# Mutating a helical minibinder against a MarR-type protein

The target is a protein from Actinomycetaceae that contains a MarR-type helix-turn-helix domain. Its site is mostly helical, spanning Trp43 to Glu54, Leu105 to Met120, and Arg129 to Asp144. The binder has 65 residues and three helices. All structures and binding effects described here come from computation, not from experiment.

Target sequence: MDMENGVTTLDTELLVFGSVFAVANRLQRVLDAAMPEVTAKQWWLLATLSQFDEPPTLSELSKAADTSHQNTRQILDKLARKGFVTLVPDGADRRVSRVATTEKLDEWGRATEGQARDFMAQLYAGFTRKELIALGNGLMRLHDTLGHMTKEKE

Starting binder: MKKEIKKRIKEIVEEYFKELDEPPSPEHFKRIILLEIFMFGGSVTKEEIKQIEEDIKEFIKEAKQ

Modelled complex:
């Protein structure tokens, strides 16, 4: 059956496709308004940085955060001025900079933990656990697909 | 590694294997766990990250049995 209105077949894929953009934009505005001292973009770079077991290079961090070297530098400069990160020369190659976190970042994290817990509880209050697991897994799989598409262009 | 983190890893892995036909990879579980720690003000050492990786592999093996 060919659905001229496209409700059943197209709406599922298009709902997800458009929702990624809409959710990301709205989440960024909400986080920028709610978090003290740190924007959503700054937070995401810090979250990405926390995934490394040793201080990454600028290039490694840019790649992991899915953003350009230029954008990464701009965010890191702001974070460094706030005292949340430092840029240090690599021990073996002084032309290479590595990104380290600071004690001030740890203090900020501890000070905002309660707000973070309350925000997450409010954000997902209307969801069942099963819904959240399915949504999270679907987004991870989509992110992987997009990553493969990026590598094929390179 | 704190017993609380290891218990949390086990719960997450078991629940995801129960609820999903295609459970996340070890790398995805690692990102989930490290993001949760960071979101709530925690940090982990290099040694703790390695222990988390090992615990994930252990619990995935157990969940497949």
């Amino acid at each position: 059956m060919d659905m001229e209105n496209g409700v059943t077949t197209l709406d599922t894929e298009l709902l997800v496709f458009g929702s990624v953009f809409a959710v990301a934009n709205r989440l960024q505005r909400v986080l920028d308004a709610a978090m003290p001292e740190v924007t959503a973009k700054q937070w995401w770079l810090l979250a990405t940085l926390s995934q490394f077991d040793e201080p990454p290079t600028l290039s490694e961090l840019s790649k992991a955060a899915d953003t350009s070297h230029q954008n990464t530098r701009q965010i890191l400069d702001k974070l460094a001025r706030k005292g949340f990160v430092t840029l240090v020369p690599d021990g073996a190659d002084r032309r290479v900079s590595r990104v380290a976190t600071t004690e001030k970042l740890d203090e900020w994290g501890r000070a905002t933990e309660g707000q973070a817990r309350d925000f997450m509880a409010q954000l997902y209050a209307g969801f069942t656990r099963k819904e959240l697991i399915a949504l999270g897994n679907g987004l991870m799989r989509l992110h992987d697909t997009l990553g493969h598409m990026t590598k094929e262009k390179e | 590694m704190k017993k609380e983190i290891k218990k949390r890893i086990k719960e997450i892995v078991e629940e995801y294997f129960k609820e999903l036909d295609e459970p996340p990879s070890p790398e995805h579980f690692k990102r989930i766990i490290l993001l949760e720690i960071f979101m709530f003000g925690g940090s982990v050492t290099k040694e703790e990250i390695k222990q988390i990786e090992e615990d994930i592999k252990e619990f995935i093996k157990e969940a497949k049995q």

Each mutant is built on and compared with the reference, the best design so far. Mutations are always in the binder.

## Leu34Ala

Leu34, in helix 2, rests against target Gln51. The mutant is predicted to bind more weakly. Alanine still reaches Gln51, but binder Leu35, Met39 and Phe40 each lose contact, suggesting that leucine helps seat the helix.

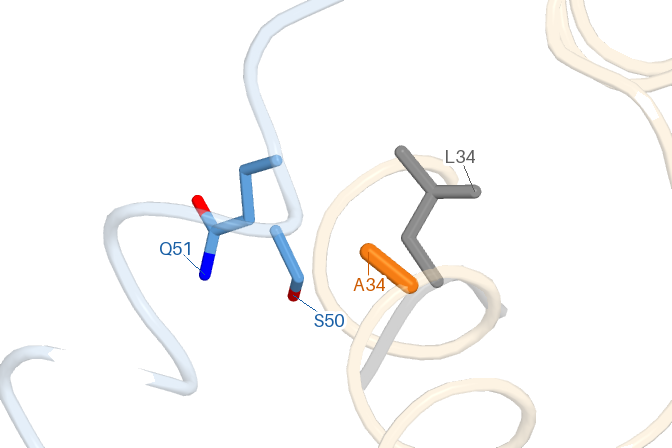
Leu34Ala beside target Ser50 and Gln51, with the old side chain gray, the new one orange and target residues blue. In every panel, a dashed line is a polar contact in that particular model; some don't hold up in repeat predictions, and the text doesn't count them.

## Tyr16Arg and Leu35Gln

Tyr16, in helix 1, touches target Ile133, and Leu35 touches target Trp43. Predicted binding weakens. Arg16 keeps Ile133 but brings positive charge near target Arg129, while Gln35 leaves Trp43. Repulsion or lost nonpolar contact could be responsible.

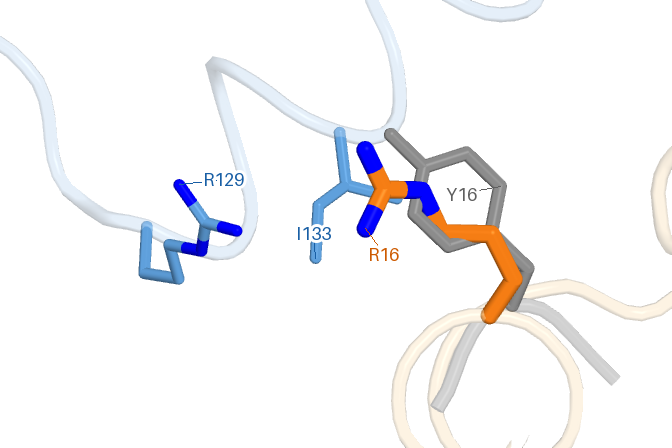
Tyr16Arg with target Arg129 and Ile133.

## Arg31Lys and Ile32Met

In helix 2, Arg31 lies against target Gln51 and Ile32 against target Met140. This mutant is predicted to bind more tightly and becomes the reference. Lys31 adds a hydrogen bond from its backbone to Gln51, which may outweigh Met32 only grazing Met140 and binder Leu35 leaving target Trp43.

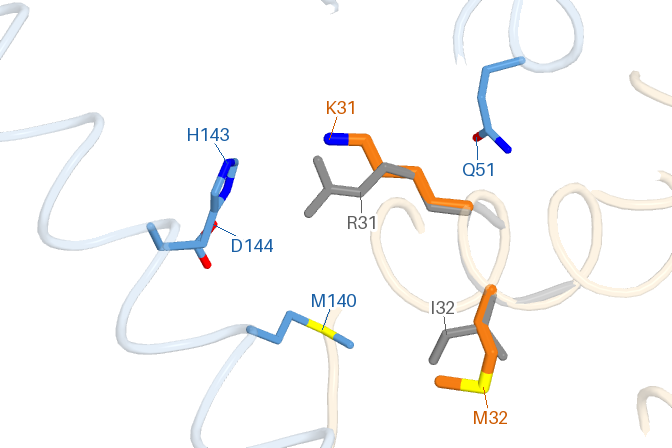
Arg31Lys and Ile32Met with target Gln51, Met140, His143 and Asp144.

## Phe40Gln

Phe40, in helix 2, covers target Ala116, Arg117 and Met120. With glutamine, the design is expected to bind more weakly. Gln40 touches only target Glu113, so a polar amide appears unable to replace the ring on this patch.

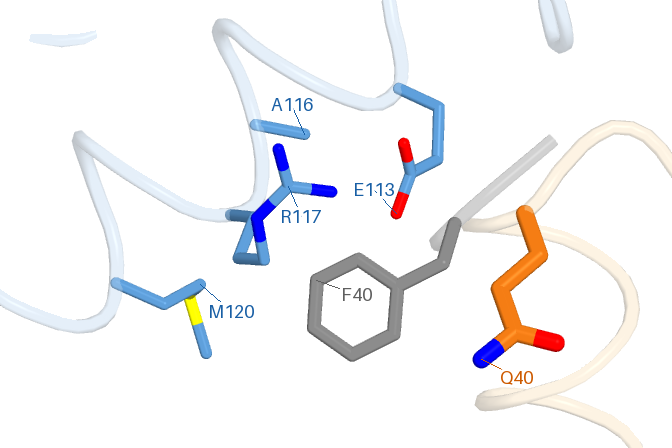
Phe40Gln with target Glu113, Ala116, Arg117 and Met120.

## His28Phe and Lys31Arg

His28, in helix 2, touches target Met140 and hydrogen-bonds to target Asp144, while Lys31 engages target Gln51. The prediction is weaker binding. Both new residues keep their packing but lose their hydrogen bonds, and binder Glu22 loses a salt bridge to target Arg141. These polar losses probably account for the decline.

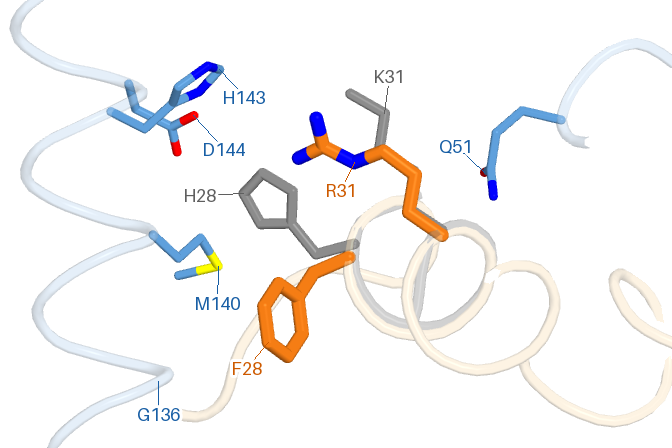
His28Phe and Lys31Arg with target Gln51, Met140 and Asp144.

## Ile49Lys

Ile49, in helix 3, sits against target Asp53. The lysine mutant is predicted to bind more tightly and is carried forward. Lys49 hydrogen-bonds to the backbone of target Ser50 and Phe52, binder Lys30 gains a salt bridge to Asp53, and binder Leu35 returns to target Trp43. An amine likely suits this acidic loop better than a hydrocarbon does.

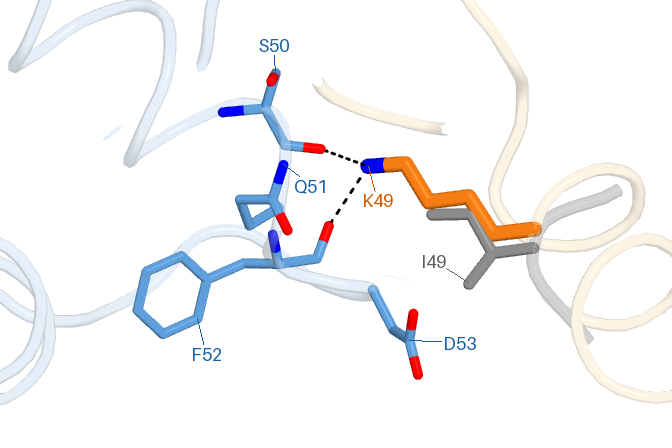
Ile49Lys with target Ser50, Gln51, Phe52 and Asp53.

## Glu22Asn, His28Arg and Lys31Arg

Loop residue Glu22 pairs with target Arg141, His28 with target Met140 and Asp144, and Lys31 with target Gln51. Predicted binding is about unchanged, and the reference stays. Arg28 forms a salt bridge to Asp144 and hydrogen bonds to target His143 and the Met140 backbone, perhaps offsetting the bridge that Asn22 loses. Arg31 keeps the backbone bond to Gln51, so that bond does not require lysine.

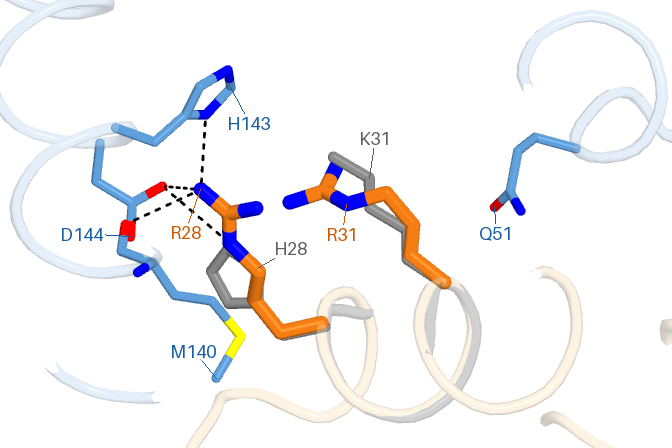
His28Arg and Lys31Arg with target Gln51, Met140, His143 and Asp144.

## Leu20Thr, Lys30Ala and Phe38Tyr

Loop residue Leu20 touches target Ile133 and Asn137. In helix 2, Lys30 pairs with target Asp53, and Phe38 nestles among target Trp43, Leu46, Ala47 and Ser50. The mutant is predicted to bind far more weakly. It has no reliable modelled placement, so contacts cannot show which mutation is costly.

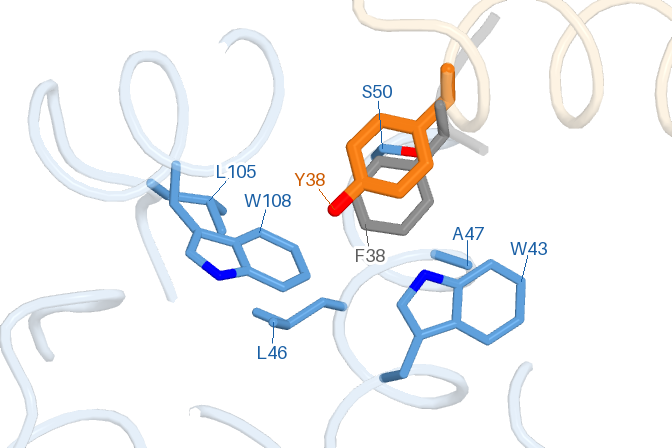
Phe38Tyr with target Trp43, Leu46, Ala47 and Ser50.

## Glu22Ala and Phe38Val

Glu22 bridges to target Arg141, and Phe38 occupies the pocket beside target Trp43. Weaker binding is predicted. Ala22 trades the bridge for a bond from its backbone to target Asn137, and Val38 reaches only target Ser50. Neighboring contacts rearrange, but valine seems too small for the pocket.

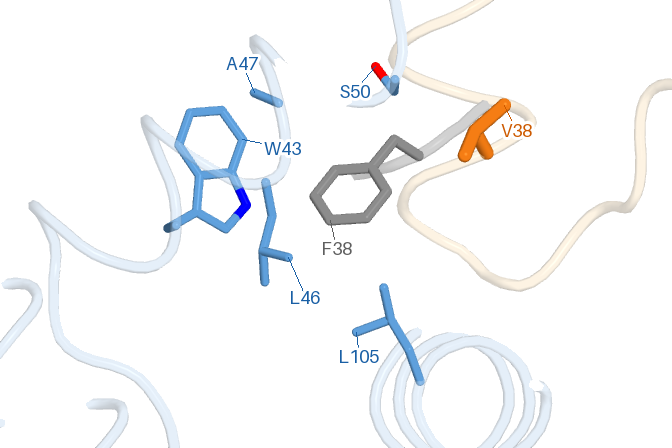
Phe38Val with target Trp43, Leu46, Ala47 and Ser50.

## Glu15Asp and Lys49Leu

Glu15, in helix 1, pairs with target Arg129 and touches target Ile133, while Lys49 bonds to the backbone of target Ser50 and Phe52. Together the mutations are predicted to weaken binding. The shorter Asp15 keeps its salt bridge but misses Ile133. Leu49 merely touches target Asp53, and binder Lys30 loses its bridge there, plausibly undoing the earlier gain.

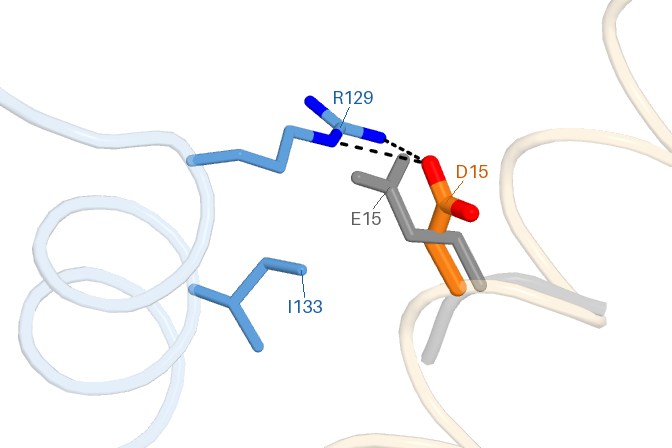
Glu15Asp with target Arg129 and Ile133.

## Phe40Trp

Phe40 lies across target Ala116, Arg117 and Met120. This mutant is predicted to bind more weakly. Trp40 keeps those partners and adds target Glu113, so the contacts do not explain the result. The larger ring may fit less comfortably.

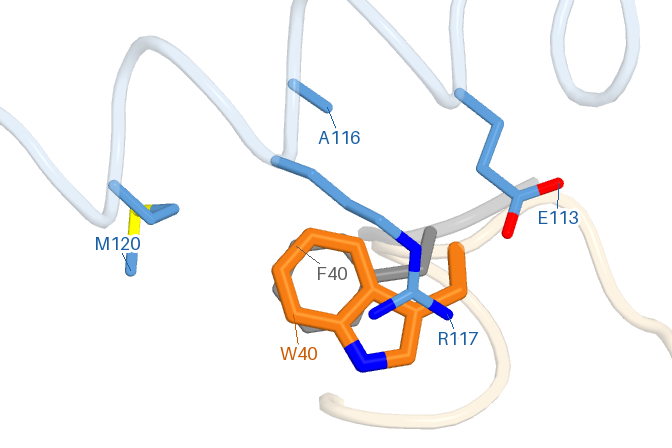
Phe40Trp with target Glu113, Ala116, Arg117 and Met120.

## Glu15Arg and Leu34Gly

Glu15 forms a salt bridge with target Arg129, and Leu34 leans on target Gln51. Predicted binding becomes much weaker. Arg15 turns an attraction into a likely repulsion, while Gly34 meets Gln51 only through a backbone hydrogen bond and may loosen the helix. Binder Lys30 and Lys31 also lose their polar bonds.

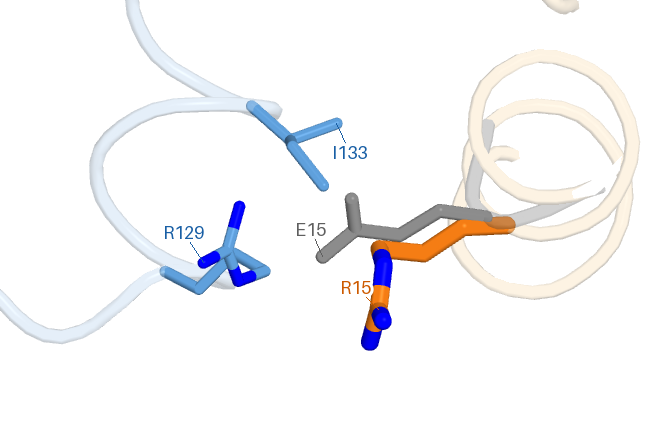
Glu15Arg with target Arg129 and Ile133.

## Leu20Ser and Phe38Lys

Leu20 contacts target Ile133 and Asn137, and Phe38 fills the pocket at target Trp43. The pair is expected to weaken binding greatly, and no dependable bound arrangement emerges. Both mutations replace hydrophobic groups with polar ones, a plausible cause, although their effects cannot be separated.

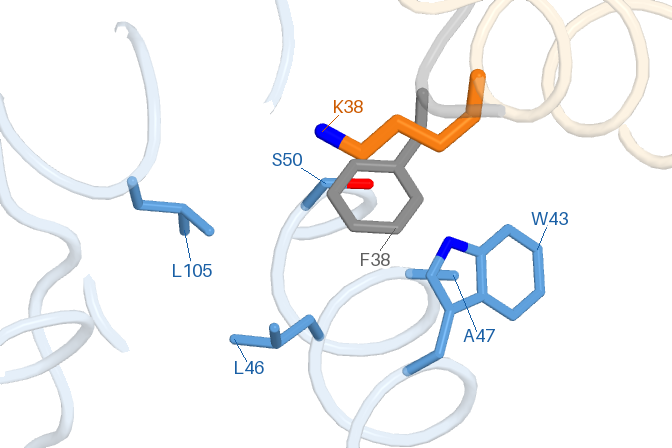
Phe38Lys with target Trp43, Leu46, Ala47 and Ser50.

## Lys31Arg, Phe40Met and Lys49Tyr

Lys31 meets target Gln51, Phe40 the patch around target Ala116, and Lys49 the backbone of target Ser50 and Phe52. The mutant is predicted to bind far more weakly. Arg31 preserves its contacts, but Met40 touches only target Glu113. Tyr49 bonds to the Gln51 backbone instead, and binder Lys30 loses target Asp53. Losses at positions 40 and 49 may compound.

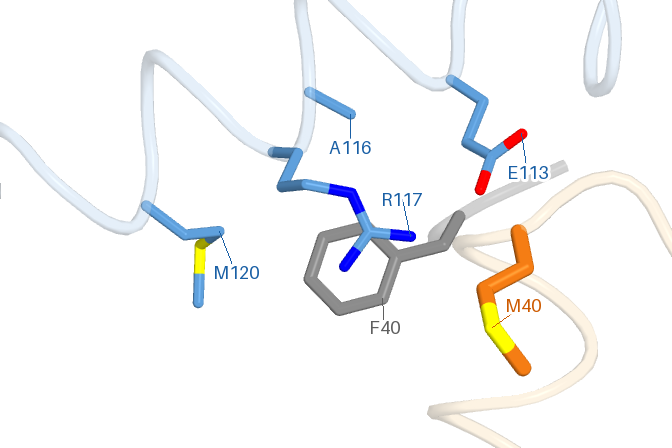
Phe40Met with target Glu113, Ala116, Arg117 and Met120.

## Ser43Lys

Binder Ser43, in a loop, only brushes target Asp106. Predicted binding is essentially the same, and the mutation is not kept. Lys43 forms a salt bridge with Asp106, but such a pair may add little when exposed to water.

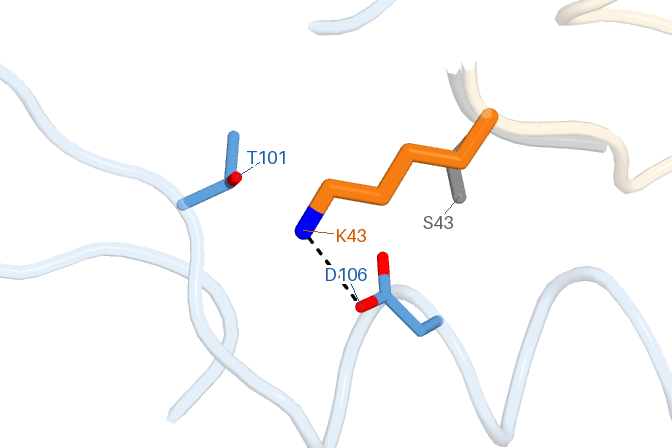
Ser43Lys with target Thr101 and Asp106.

## Glu15Arg and Phe40Leu

Glu15 pairs with target Arg129, and Phe40 spans target Ala116, Arg117 and Met120. Binding is computed to be weaker. Arg15 again faces a like charge, and Leu40 touches target Glu113 and Arg117 while missing Ala116 and Met120. Either change could be costly.

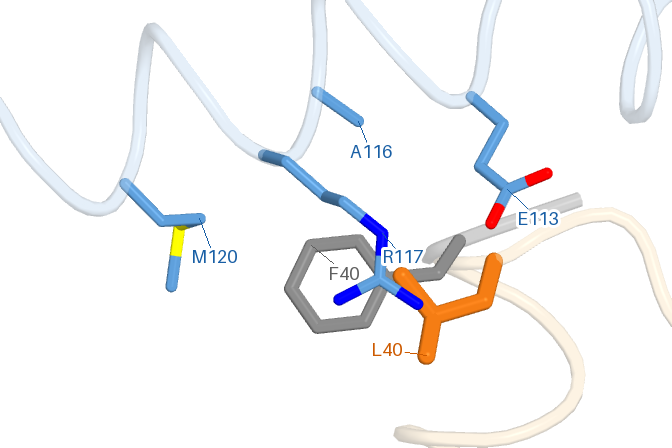
Phe40Leu with target Glu113, Ala116, Arg117 and Met120.

## Tyr16Leu, Glu19Gly and Ser43Ala

Tyr16 and Glu19, in helix 1, both touch target Ile133, and Ser43 skims target Asp106. The mutant is predicted to bind more weakly. Leu16 and Ala43 behave like their predecessors, whereas Gly19 nearly loses Ile133. Glycine, which also destabilizes helices, is a plausible cause.

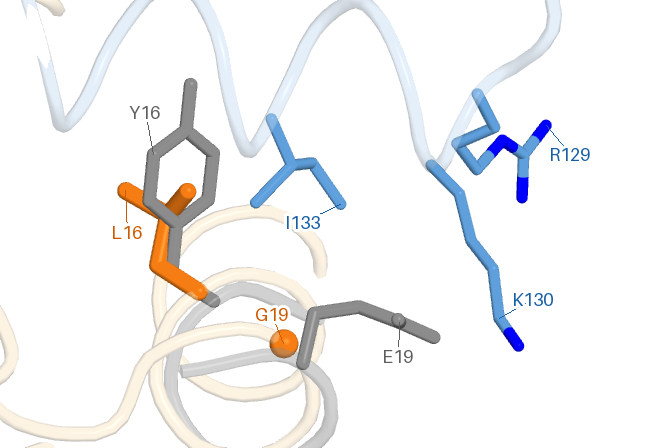
Tyr16Leu and Glu19Gly with target Arg129, Lys130 and Ile133.

## Tyr16His, Met39Ala and Val44Ala

Tyr16 touches target Ile133, Met39 in helix 2 touches target Trp43 and Met120, and loop residue Val44 has no persistent partner. Tighter binding is predicted, making this the new reference. His16 keeps Ile133, Ala39 keeps only Trp43, and Ala44 stays clear of the target. The contacts do not explain the gain, though smaller side chains may ease crowding.

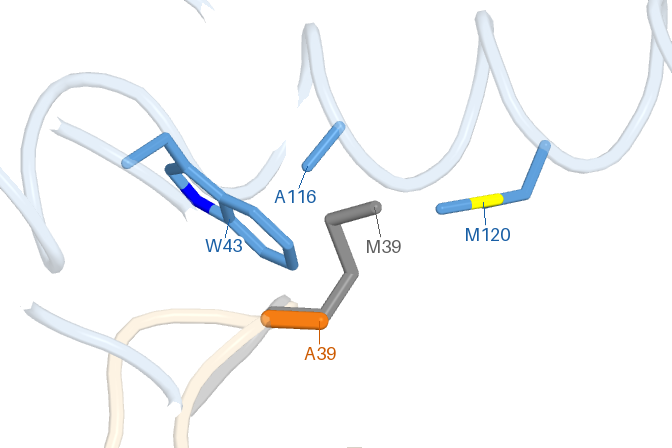
Met39Ala with target Trp43, Ala116 and Met120.

## His16Trp, Glu22Gln and Phe40Tyr

His16 touches target Ile133, Glu22 pairs with target Arg141, and Phe40 covers the patch around target Ala116. Predicted binding holds roughly level, and the reference is retained. Trp16 extends to target Gly136, Asn137 and Met140, possibly compensating for the salt bridge that Gln22 loses. Tyr40 reproduces the contacts of phenylalanine.

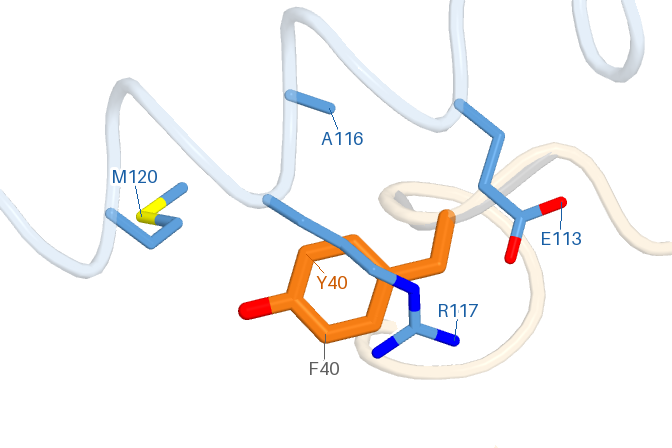
Phe40Tyr with target Glu113, Ala116, Arg117 and Met120.

## The final design

The best design carries Tyr16His, Arg31Lys, Ile32Met, Met39Ala, Val44Ala and Ile49Lys. It is predicted to bind far more tightly than the starting binder, and its interface is modelled with confidence.

Final binder: MKKEIKKRIKEIVEEHFKELDEPPSPEHFKKMILLEIFAFGGSATKEEKKQIEEDIKEFIKEAKQ

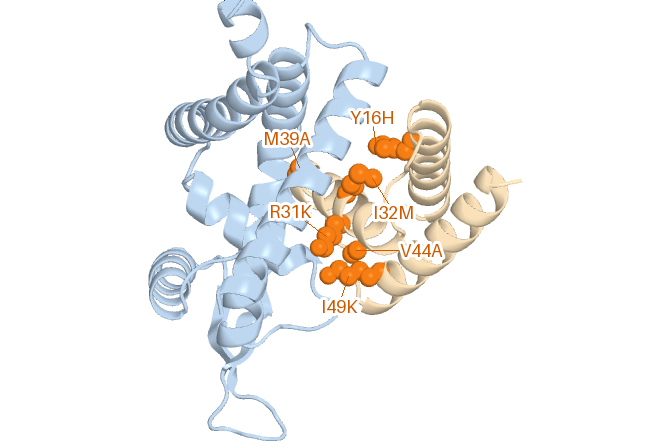
The final complex, with the target pale blue, the binder pale orange and side chains that differ from the start as orange spheres.

## What the target wants from a binder

The predictions favor phenylalanine at binder position 38, in the pocket beside target Trp43, and at position 40, over target Ala116, Arg117 and Met120. Tyrosine appears tolerated at 40, whereas glutamine and tryptophan each fare worse. Leucine is preferred to alanine at 34 and seems worth keeping at 20 and 35, although the evidence for these two, as for 38, comes from combined mutations. Position 39 can be as small as alanine.

Around this core, the predictions favor complementary polar groups. The clearest is binder Lys49, bonded to the backbone near target Asp53, with binder Lys30 pairing with that acid. Combined mutants also support glutamate at 15 opposite target Arg129, and histidine or arginine at 28 opposite target Asp144.

The modelled results argue against new positive charge near target Arg129, glycine at helical contact positions, and small or charged replacements for the binder's phenylalanines. Extra contacts alone, such as those of Trp40 or Lys43, do not ensure tighter predicted binding.